# Nanobody variants against a glycosyl hydrolase 108 family protein

The target is a glycosyl hydrolase 108 family protein from Oligoflexus.

Target sequence: MKTFDEIIDFIIDNIEGGYANIPWDKGGETNMGISVRAHPELKGRIKDLTRDEAKEIYWDEYWLPADLPSYPEKARLVVFDGAIHHPRDNPLIVQEALNLIGFNVKKDGIVGPITKSALQRLQKKDQLRFVSAYCRMRHEFLRTRRDYPKARNSWDNRVYLTCAAS

Starting nanobody, numbered sequentially rather than by an antibody scheme: EVQLLESGGGEVQPGGSLRLSCAASGFTFSEYIMSWYRQAPGKQREWVSHIYTRGSAYYAESVKGRFTISRDNAKNTLYLQMSSLRAEDTAVYYCARVDAVGGRVTFVWGQGTLVTVKP

Predicted complex (target, then binder):
Amino acid sequence: MKTFDEIIDFIIDNIEGGYANIPWDKGGETNMGISVRAHPELKGRIKDLTRDEAKEIYWDEYWLPADLPSYPEKARLVVFDGAIHHPRDNPLIVQEALNLIGFNVKKDGIVGPITKSALQRLQKKDQLRFVSAYCRMRHEFLRTRRDYPKARNSWDNRVYLTCAAS
Amino acid sequence: EVQLLESGGGEVQPGGSLRLSCAASGFTFSEYIMSWYRQAPGKQREWVSHIYTRGSAYYAESVKGRFTISRDNAKNTLYLQMSSLRAEDTAVYYCARVDAVGGRVTFVWGQGTLVTVKP
Repeated sequence: MKTFDEIIDFIIDNIEGGYANIPWDKGGETNMGISVRAHPELKGRIKDLTRDEAKEIYWDEYWLPADLPSYPEKARLVVFDGAIHHPRDNPLIVQEALNLIGFNVKKDGIVGPITKSALQRLQKKDQLRFVSAYCRMRHEFLRTRRDYPKARNSWDNRVYLTCAAS
Repeated sequence: EVQLLESGGGEVQPGGSLRLSCAASGFTFSEYIMSWYRQAPGKQREWVSHIYTRGSAYYAESVKGRFTISRDNAKNTLYLQMSSLRAEDTAVYYCARVDAVGGRVTFVWGQGTLVTVKP
């Protein structure tokens, strides 16, 4: 999977799913992973959210801000799913993964010029190593979250699915 | 050095029309969600409309069918075409760059332009 369209279709189809309204869920009403709480302009119409509308939100609010085009194509699925799931912590996980495979970038949680340069220097043989390191660091991060005991099956599954499909 | 400069406000009769413009500089305009908000005297700032980078537009119910948001990425300009104006549309209108990261939304605001619809 290489393009935004391929990657987001995989995530919607295999990770986020369709319409849900789980009364005890913090996010409330959702469709394709988009929640009413985060998008008040969708109130009253989230069931009618189209795939094209959802993909536009993902492009503008996740793909572009996380600068996914600057990543090697093999890494885009796992990094993008992390940007959706834990956007604040995802830059640190990327930096930890780079350092695990031999780089020495500052772990400041900001994917700046130095981190981007390291990503751009990944050769083909090192891209698989980066994906493996990212998935390892992501799983270690998720295991530390307060909600992990309750979310274990869901969170582990999304890590494994995105890693296997990369 | 991000700047958003609104223009086009003024006085208008009920049922009239105005076109607001927002000239943007200091950032890559085409890569951001852009929005209009308004604030009537003594009230909180309220959402009017926003437009995604690919052009899809959304509106508050109170303005749907009367207002049209658009963007010209070549001119780094956001527009709001307002028609069928009512007294309740009287407000300072603000252009905003929407900084949406992971579902968290913050804004960079313009200075505002006053629209007055005479009673």

All structures and binding effects here are computed predictions that only experiments could confirm.

1. Does the V101F variant gain or lose affinity compared with the starting design? It gains a great deal of predicted affinity and becomes the running best. In the binder's CDR3, V101 has no steady contact with the target, whereas F101 lies against target Y62, P65, A66 and P87. The larger ring probably reaches a mostly nonpolar patch that valine is too short to cover. Binder H50 and Y52 also pick up hydrogen bonds to target E41.

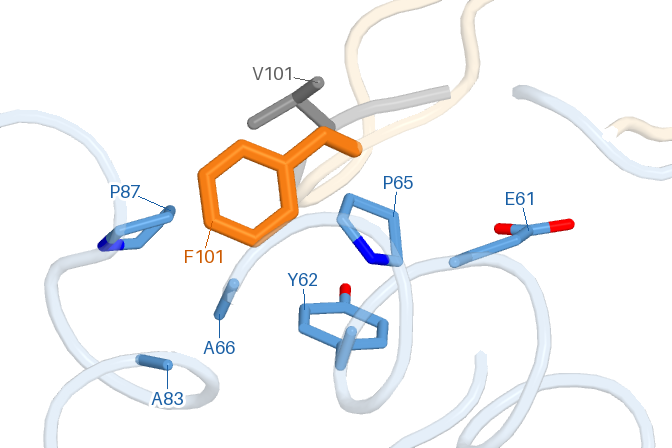
V101F near target Y62, P65, A66 and P87, with the old side chain gray, the new one orange and target residues blue. Here and below, any dashes link polar atoms that lie close in one sampled model; some don't hold up in repeat predictions, and the text doesn't count them.

2. E31S, Y58F and V105R together: keep or toss? Keep; predicted binding improves greatly, making this the running best. In CDR3, V105 rests against target A38, while R105 forms salt bridges with target E41 and E61, a natural match for this acidic surface. In CDR2, the ring at 58 loses its hydroxyl and trades target E41 for L42, R45 and E53. In CDR1, E31 only grazes target L64, and S31 has no lasting contact. The mutations arrive together, so this variant cannot divide the credit.

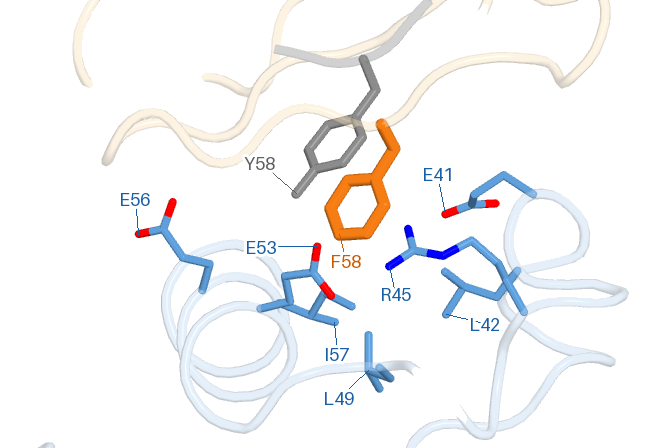
Y58F beside target E41, L42, R45 and E53.

3. Claim: the I33N variant is a better binder than the running best. Agree or disagree? Disagree; it is predicted to bind worse. I33 in CDR1 leans on target D60 and E61, but N33 touches only D60, and binder Y52 loses its hold on E61 as well. Even acidic side chains have nonpolar carbons, and isoleucine may cover these better than the polar asparagine does.

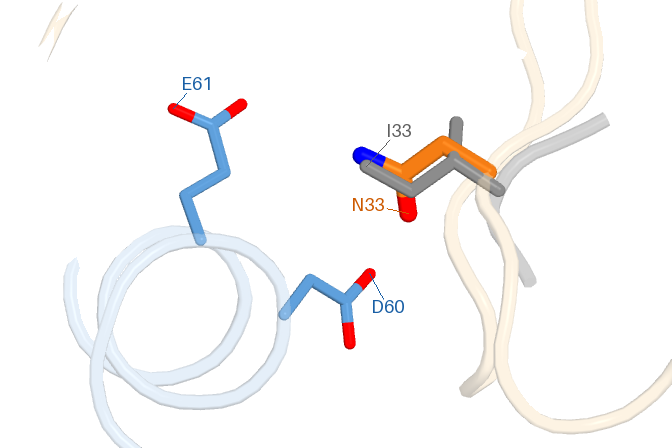
I33N next to target D60 and E61.

4. Is I33V an upgrade over the running best for binding? No, it is a predicted downgrade. Valine keeps this CDR1 position nonpolar, yet it too retains target D60 and loses E61. Binder R54 gains a salt bridge with target E56, while binder F101 loses target A66. Taken with I33N, this suggests that isoleucine's reach matters, and I33 stays.

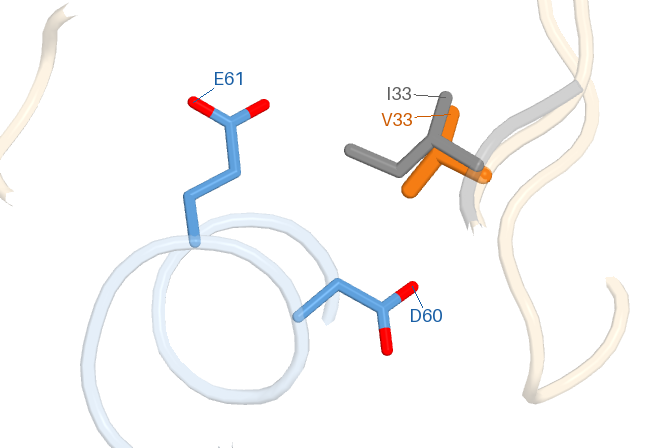
I33V next to target D60 and E61.

5. Does the Y52A variant gain or lose affinity compared with the running best? It loses much of its predicted affinity. Y52 in CDR2 lies along a target helix, contacting E56, I57, D60 and E61 and hydrogen bonding to E61. A52 reaches only target E56, and binder I33, F58 and F101 also lose contacts. The tyrosine appears both to cover the helix and to steady the surrounding interface, so it remains.

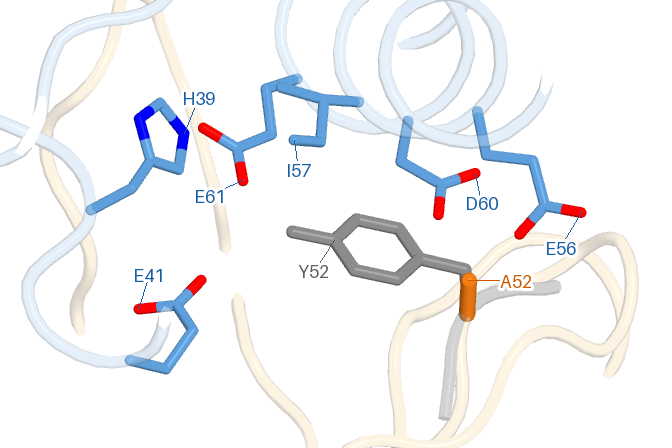
Y52A with target E56, I57, D60 and E61.

6. R105E: keep or toss, binding-wise? Toss; modelled binding worsens sharply. R105 in CDR3 forms salt bridges with target E41 and E61, whereas E105 finds no stable partner. Reversing the charge probably turns attraction to these glutamates into repulsion. This single mutation supports a role for the arginine, although it does not show how much arginine adds over the original valine.

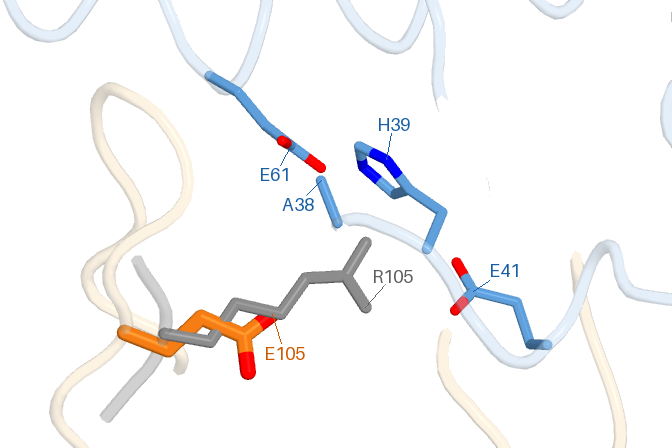
R105E with target A38, H39, E41 and E61.

7. Claim: the variant with T53Y, A100L and G102F binds better than the running best. Agree or disagree? Disagree; its computed binding is far worse. In the running best, CDR2's T53 hydrogen bonds to target D60 through both side chain and backbone. In CDR3, A100 touches target E61, and G102 makes backbone hydrogen bonds with target E61 and R88. The variant cannot be placed reliably on the target, so its contacts are unknown. Crowding by the larger side chains is plausible, but no single mutation can be blamed.

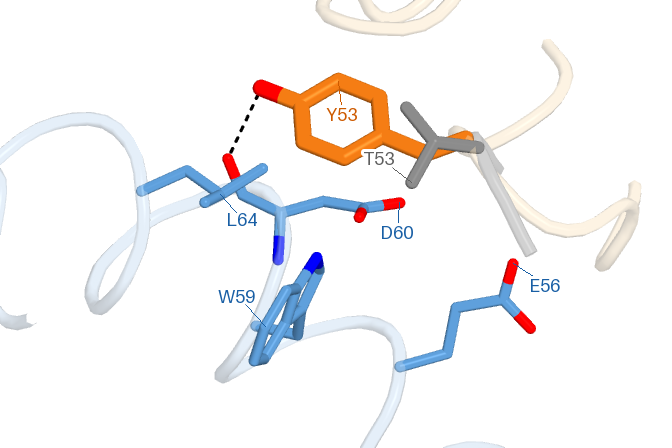
T53Y near target E56, W59, D60 and L64.

8. Is the combination of R54N, G102L and R104K an upgrade over the running best? No, it is a large predicted downgrade. Before the mutations, R54 in CDR2 rests on target E56 and W59. In CDR3, G102 hydrogen bonds to target E61 and R88, and R104 sits against the similarly charged target R88. The model gives no trustworthy arrangement for the new complex. Glycine allows backbone shapes that other residues resist, so losing it may disturb CDR3, though the other mutations could also contribute.

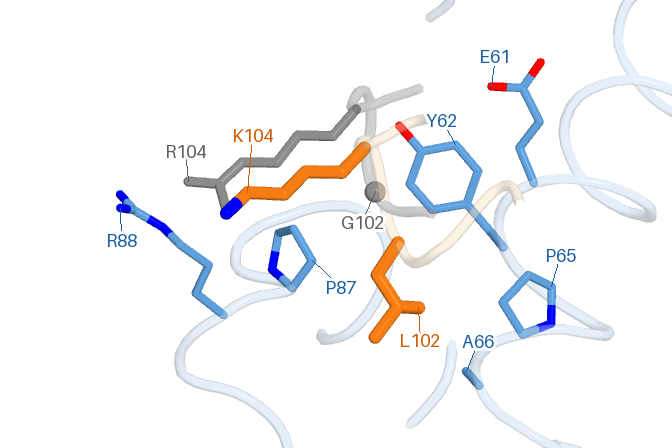
G102L and R104K near target E61, P87 and R88.

9. Does the variant with R54K, S56D and R105D gain or lose affinity compared with the running best? It is predicted to lose heavily. In the running best's CDR2, R54 contacts target E56 and W59 and S56 hydrogen bonds to target E56, while CDR3's R105 pairs with target E41 and E61. How the variant docks is uncertain. Lysine preserves the charge at 54, but both aspartates bring negative charge toward an acidic surface. Repulsion is a reasonable inference, consistent with R105E.

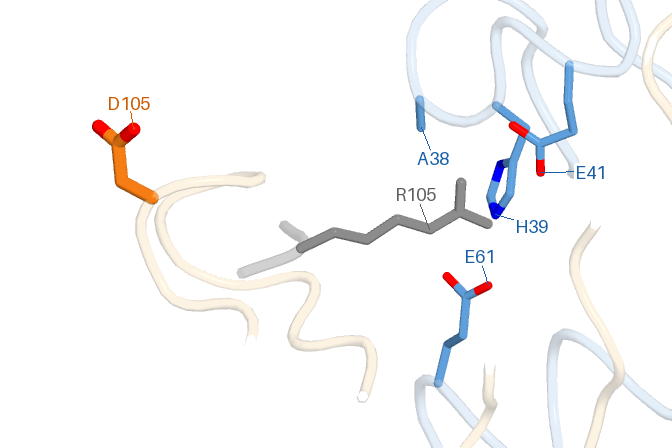
R105D, with the variant laid onto the earlier design's pose, near target E41 and E61.

10. G55F: keep or toss, binding-wise? Either; predicted binding is essentially unaffected. G55 in CDR2 only brushes target E56, and F55 does no more despite its size. A large nonpolar side chain presumably adds little when it finds no surface to cover. The running best continues with G55.

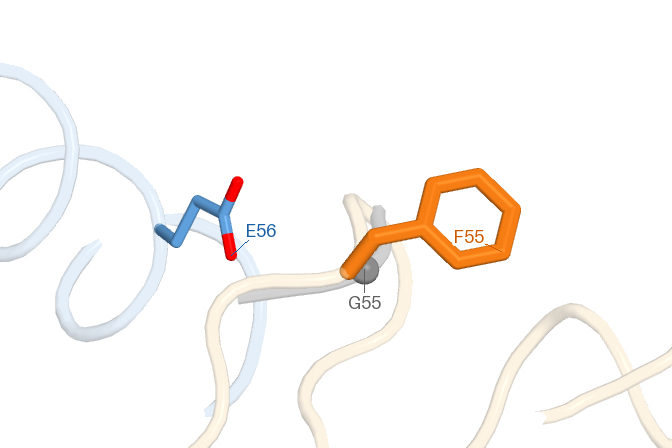
G55F beside target E56.

11. Claim: the variant with G55N, F101I and R104E binds better than the running best. Agree or disagree? Disagree; it is expected to bind worse. In CDR2, N55 skims target E56 just as glycine does. In CDR3, R104E replaces a like-charge encounter with a salt bridge to target R88, but I101 touches only target P65, where F101 also covers A66 and P87. The lost nonpolar contact may outweigh the improved charge pairing, although neither mutation is tested alone.

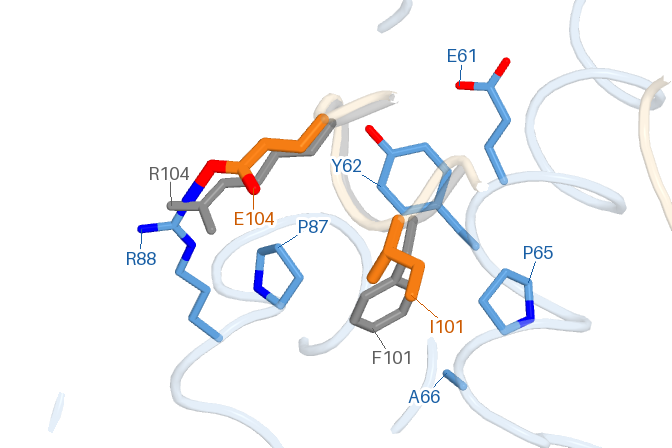
F101I and R104E with target P65, A66, P87 and R88.

12. Is the combination of Y52D, G55A and G103W an upgrade over the running best? No, it is a steep downgrade in predicted binding. Binder Y52 normally spans target E56, I57, D60 and E61. The glycines make only glancing contact, CDR2's G55 with target E56 and CDR3's G103 with target A38 and Y62. No dependable binding geometry emerges for the variant. Aspartate at 52 removes the ring and adds an acid among acids, a likely cost given Y52A, but tryptophan could also distort CDR3.

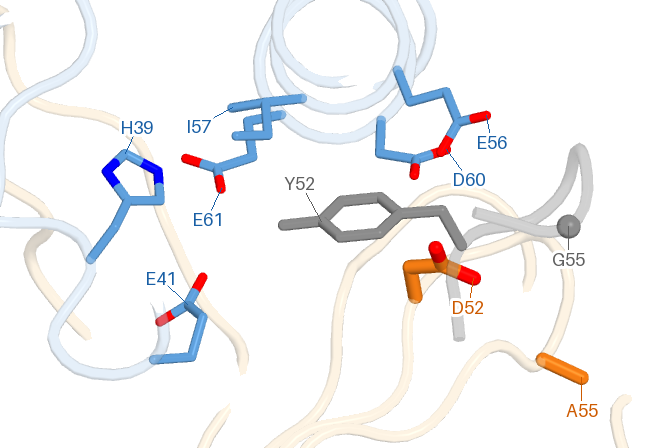
Y52D and G55A near target E56, I57, D60 and E61.

13. Does the F101R variant gain or lose affinity compared with the running best? Its computed affinity falls by a wide margin. F101 in CDR3 covers target P65, A66 and P87, while R101 keeps only P65. Although much of the site is acidic, this patch of prolines and alanine offers no charged partner, which probably makes it a poor setting for arginine. F101 stays.

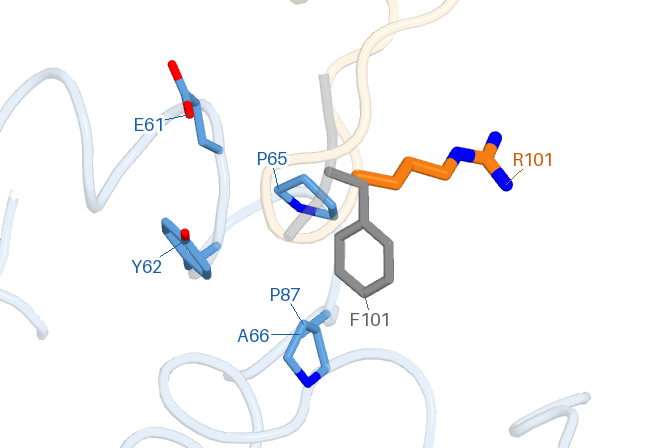
F101R with target P65, A66 and P87.

14. Y52H, F101Y and G102N together: keep or toss? Toss; predicted binding worsens. In CDR2, H52 retains target E56, I57 and D60 and hydrogen bonds to D60, but gives up tyrosine's hold on E61. In CDR3, Y101 makes no consistent contact, leaving target P65, A66 and P87. Binder N102 rests against target P87 and R88 in place of glycine's backbone hydrogen bonds to E61 and R88. Keeping aromatic rings does not guarantee the same contacts, though the cost of each mutation is unresolved.

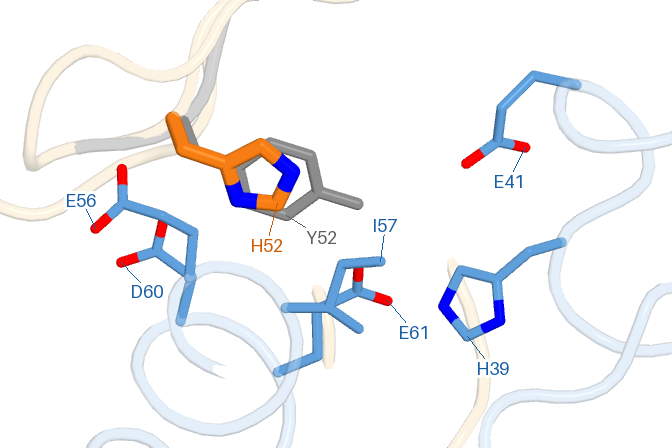
Y52H with target E56, I57, D60 and E61.

15. Claim: the R54Y variant is a better binder than the running best. Agree or disagree? Disagree; the two are predicted to be about equal. At this CDR2 position, arginine and tyrosine both lie against target E56 and W59. The positive charge therefore seems dispensable here when another large side chain covers the same surface. The running best retains R54.

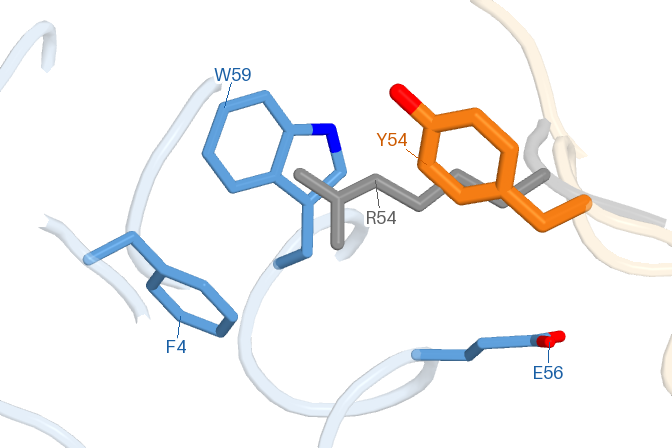
R54Y beside target E56 and W59.

16. Is S56L an upgrade over the running best for binding? Yes, it is a predicted upgrade and becomes the running best. In CDR2, L56 gives up serine's side-chain hydrogen bond to target E56, but keeps the backbone bond, still rests on that residue and also reaches target E53. Binder H50 gains a hydrogen bond to target E41, binder F58 shifts from target R45 and E53 to E41, and binder Y52 loses target E56. Leucine's wider coverage of the helix, perhaps helped by these adjustments, seems to outweigh the losses.

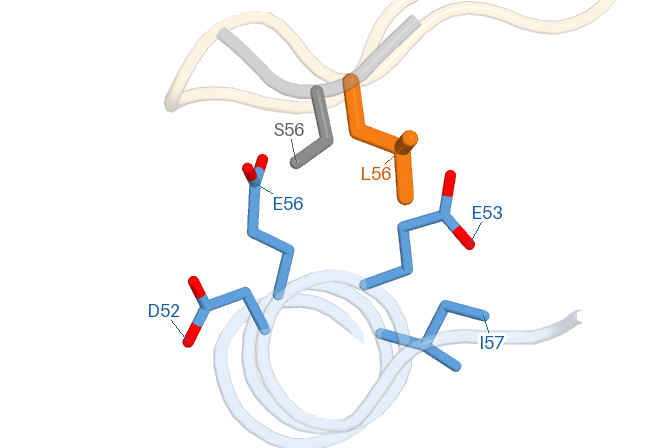
S56L with target D52, E53, E56 and I57.

The best design overall carries E31S, S56L, Y58F, V101F and V105R. It is predicted to bind far better than the start, and its interface is modelled with confidence.

Final sequence: EVQLLESGGGEVQPGGSLRLSCAASGFTFSSYIMSWYRQAPGKQREWVSHIYTRGLAFYAESVKGRFTISRDNAKNTLYLQMSSLRAEDTAVYYCARVDAFGGRRTFVWGQGTLVTVKP

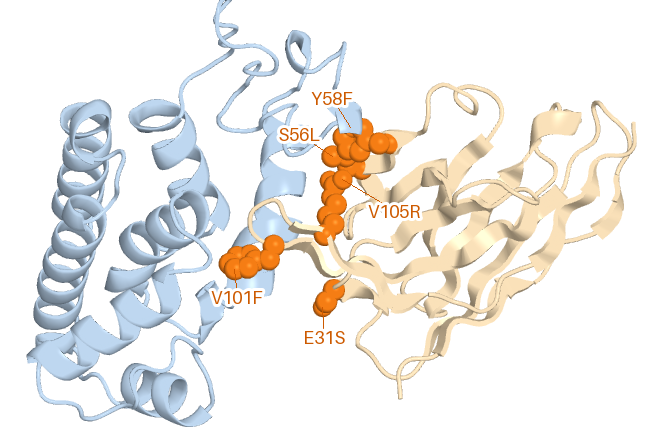
The whole final complex, with the target pale blue, the binder pale orange and side chains that differ from the start as orange spheres.

The predictions favor a binder that covers the target's acidic helical surface and the nonpolar patch beside it. The clearest anchors are binder Y52, whose ring lies on target I57, D60 and E61; binder R105, whose positive charge pairs with target E41 and E61; and binder F101, whose nonpolar ring covers target Y62, P65, A66 and P87. Aliphatic side chains with enough reach are also favored, namely isoleucine at binder position 33 and leucine at 56.

Binder T53 and G102 supply hydrogen bonds and seem worth preserving, although they are mutated only in combinations. Binder positions 54 and 55 appear more forgiving, accepting tyrosine and phenylalanine respectively with little predicted effect. On the binder, the predictions argue against shortening 33, removing the ring at 52, placing a small or charged residue at 101, and putting an acid at 105. Less certainly, they also discourage acids at 52 and 56 and bulky replacements for G102.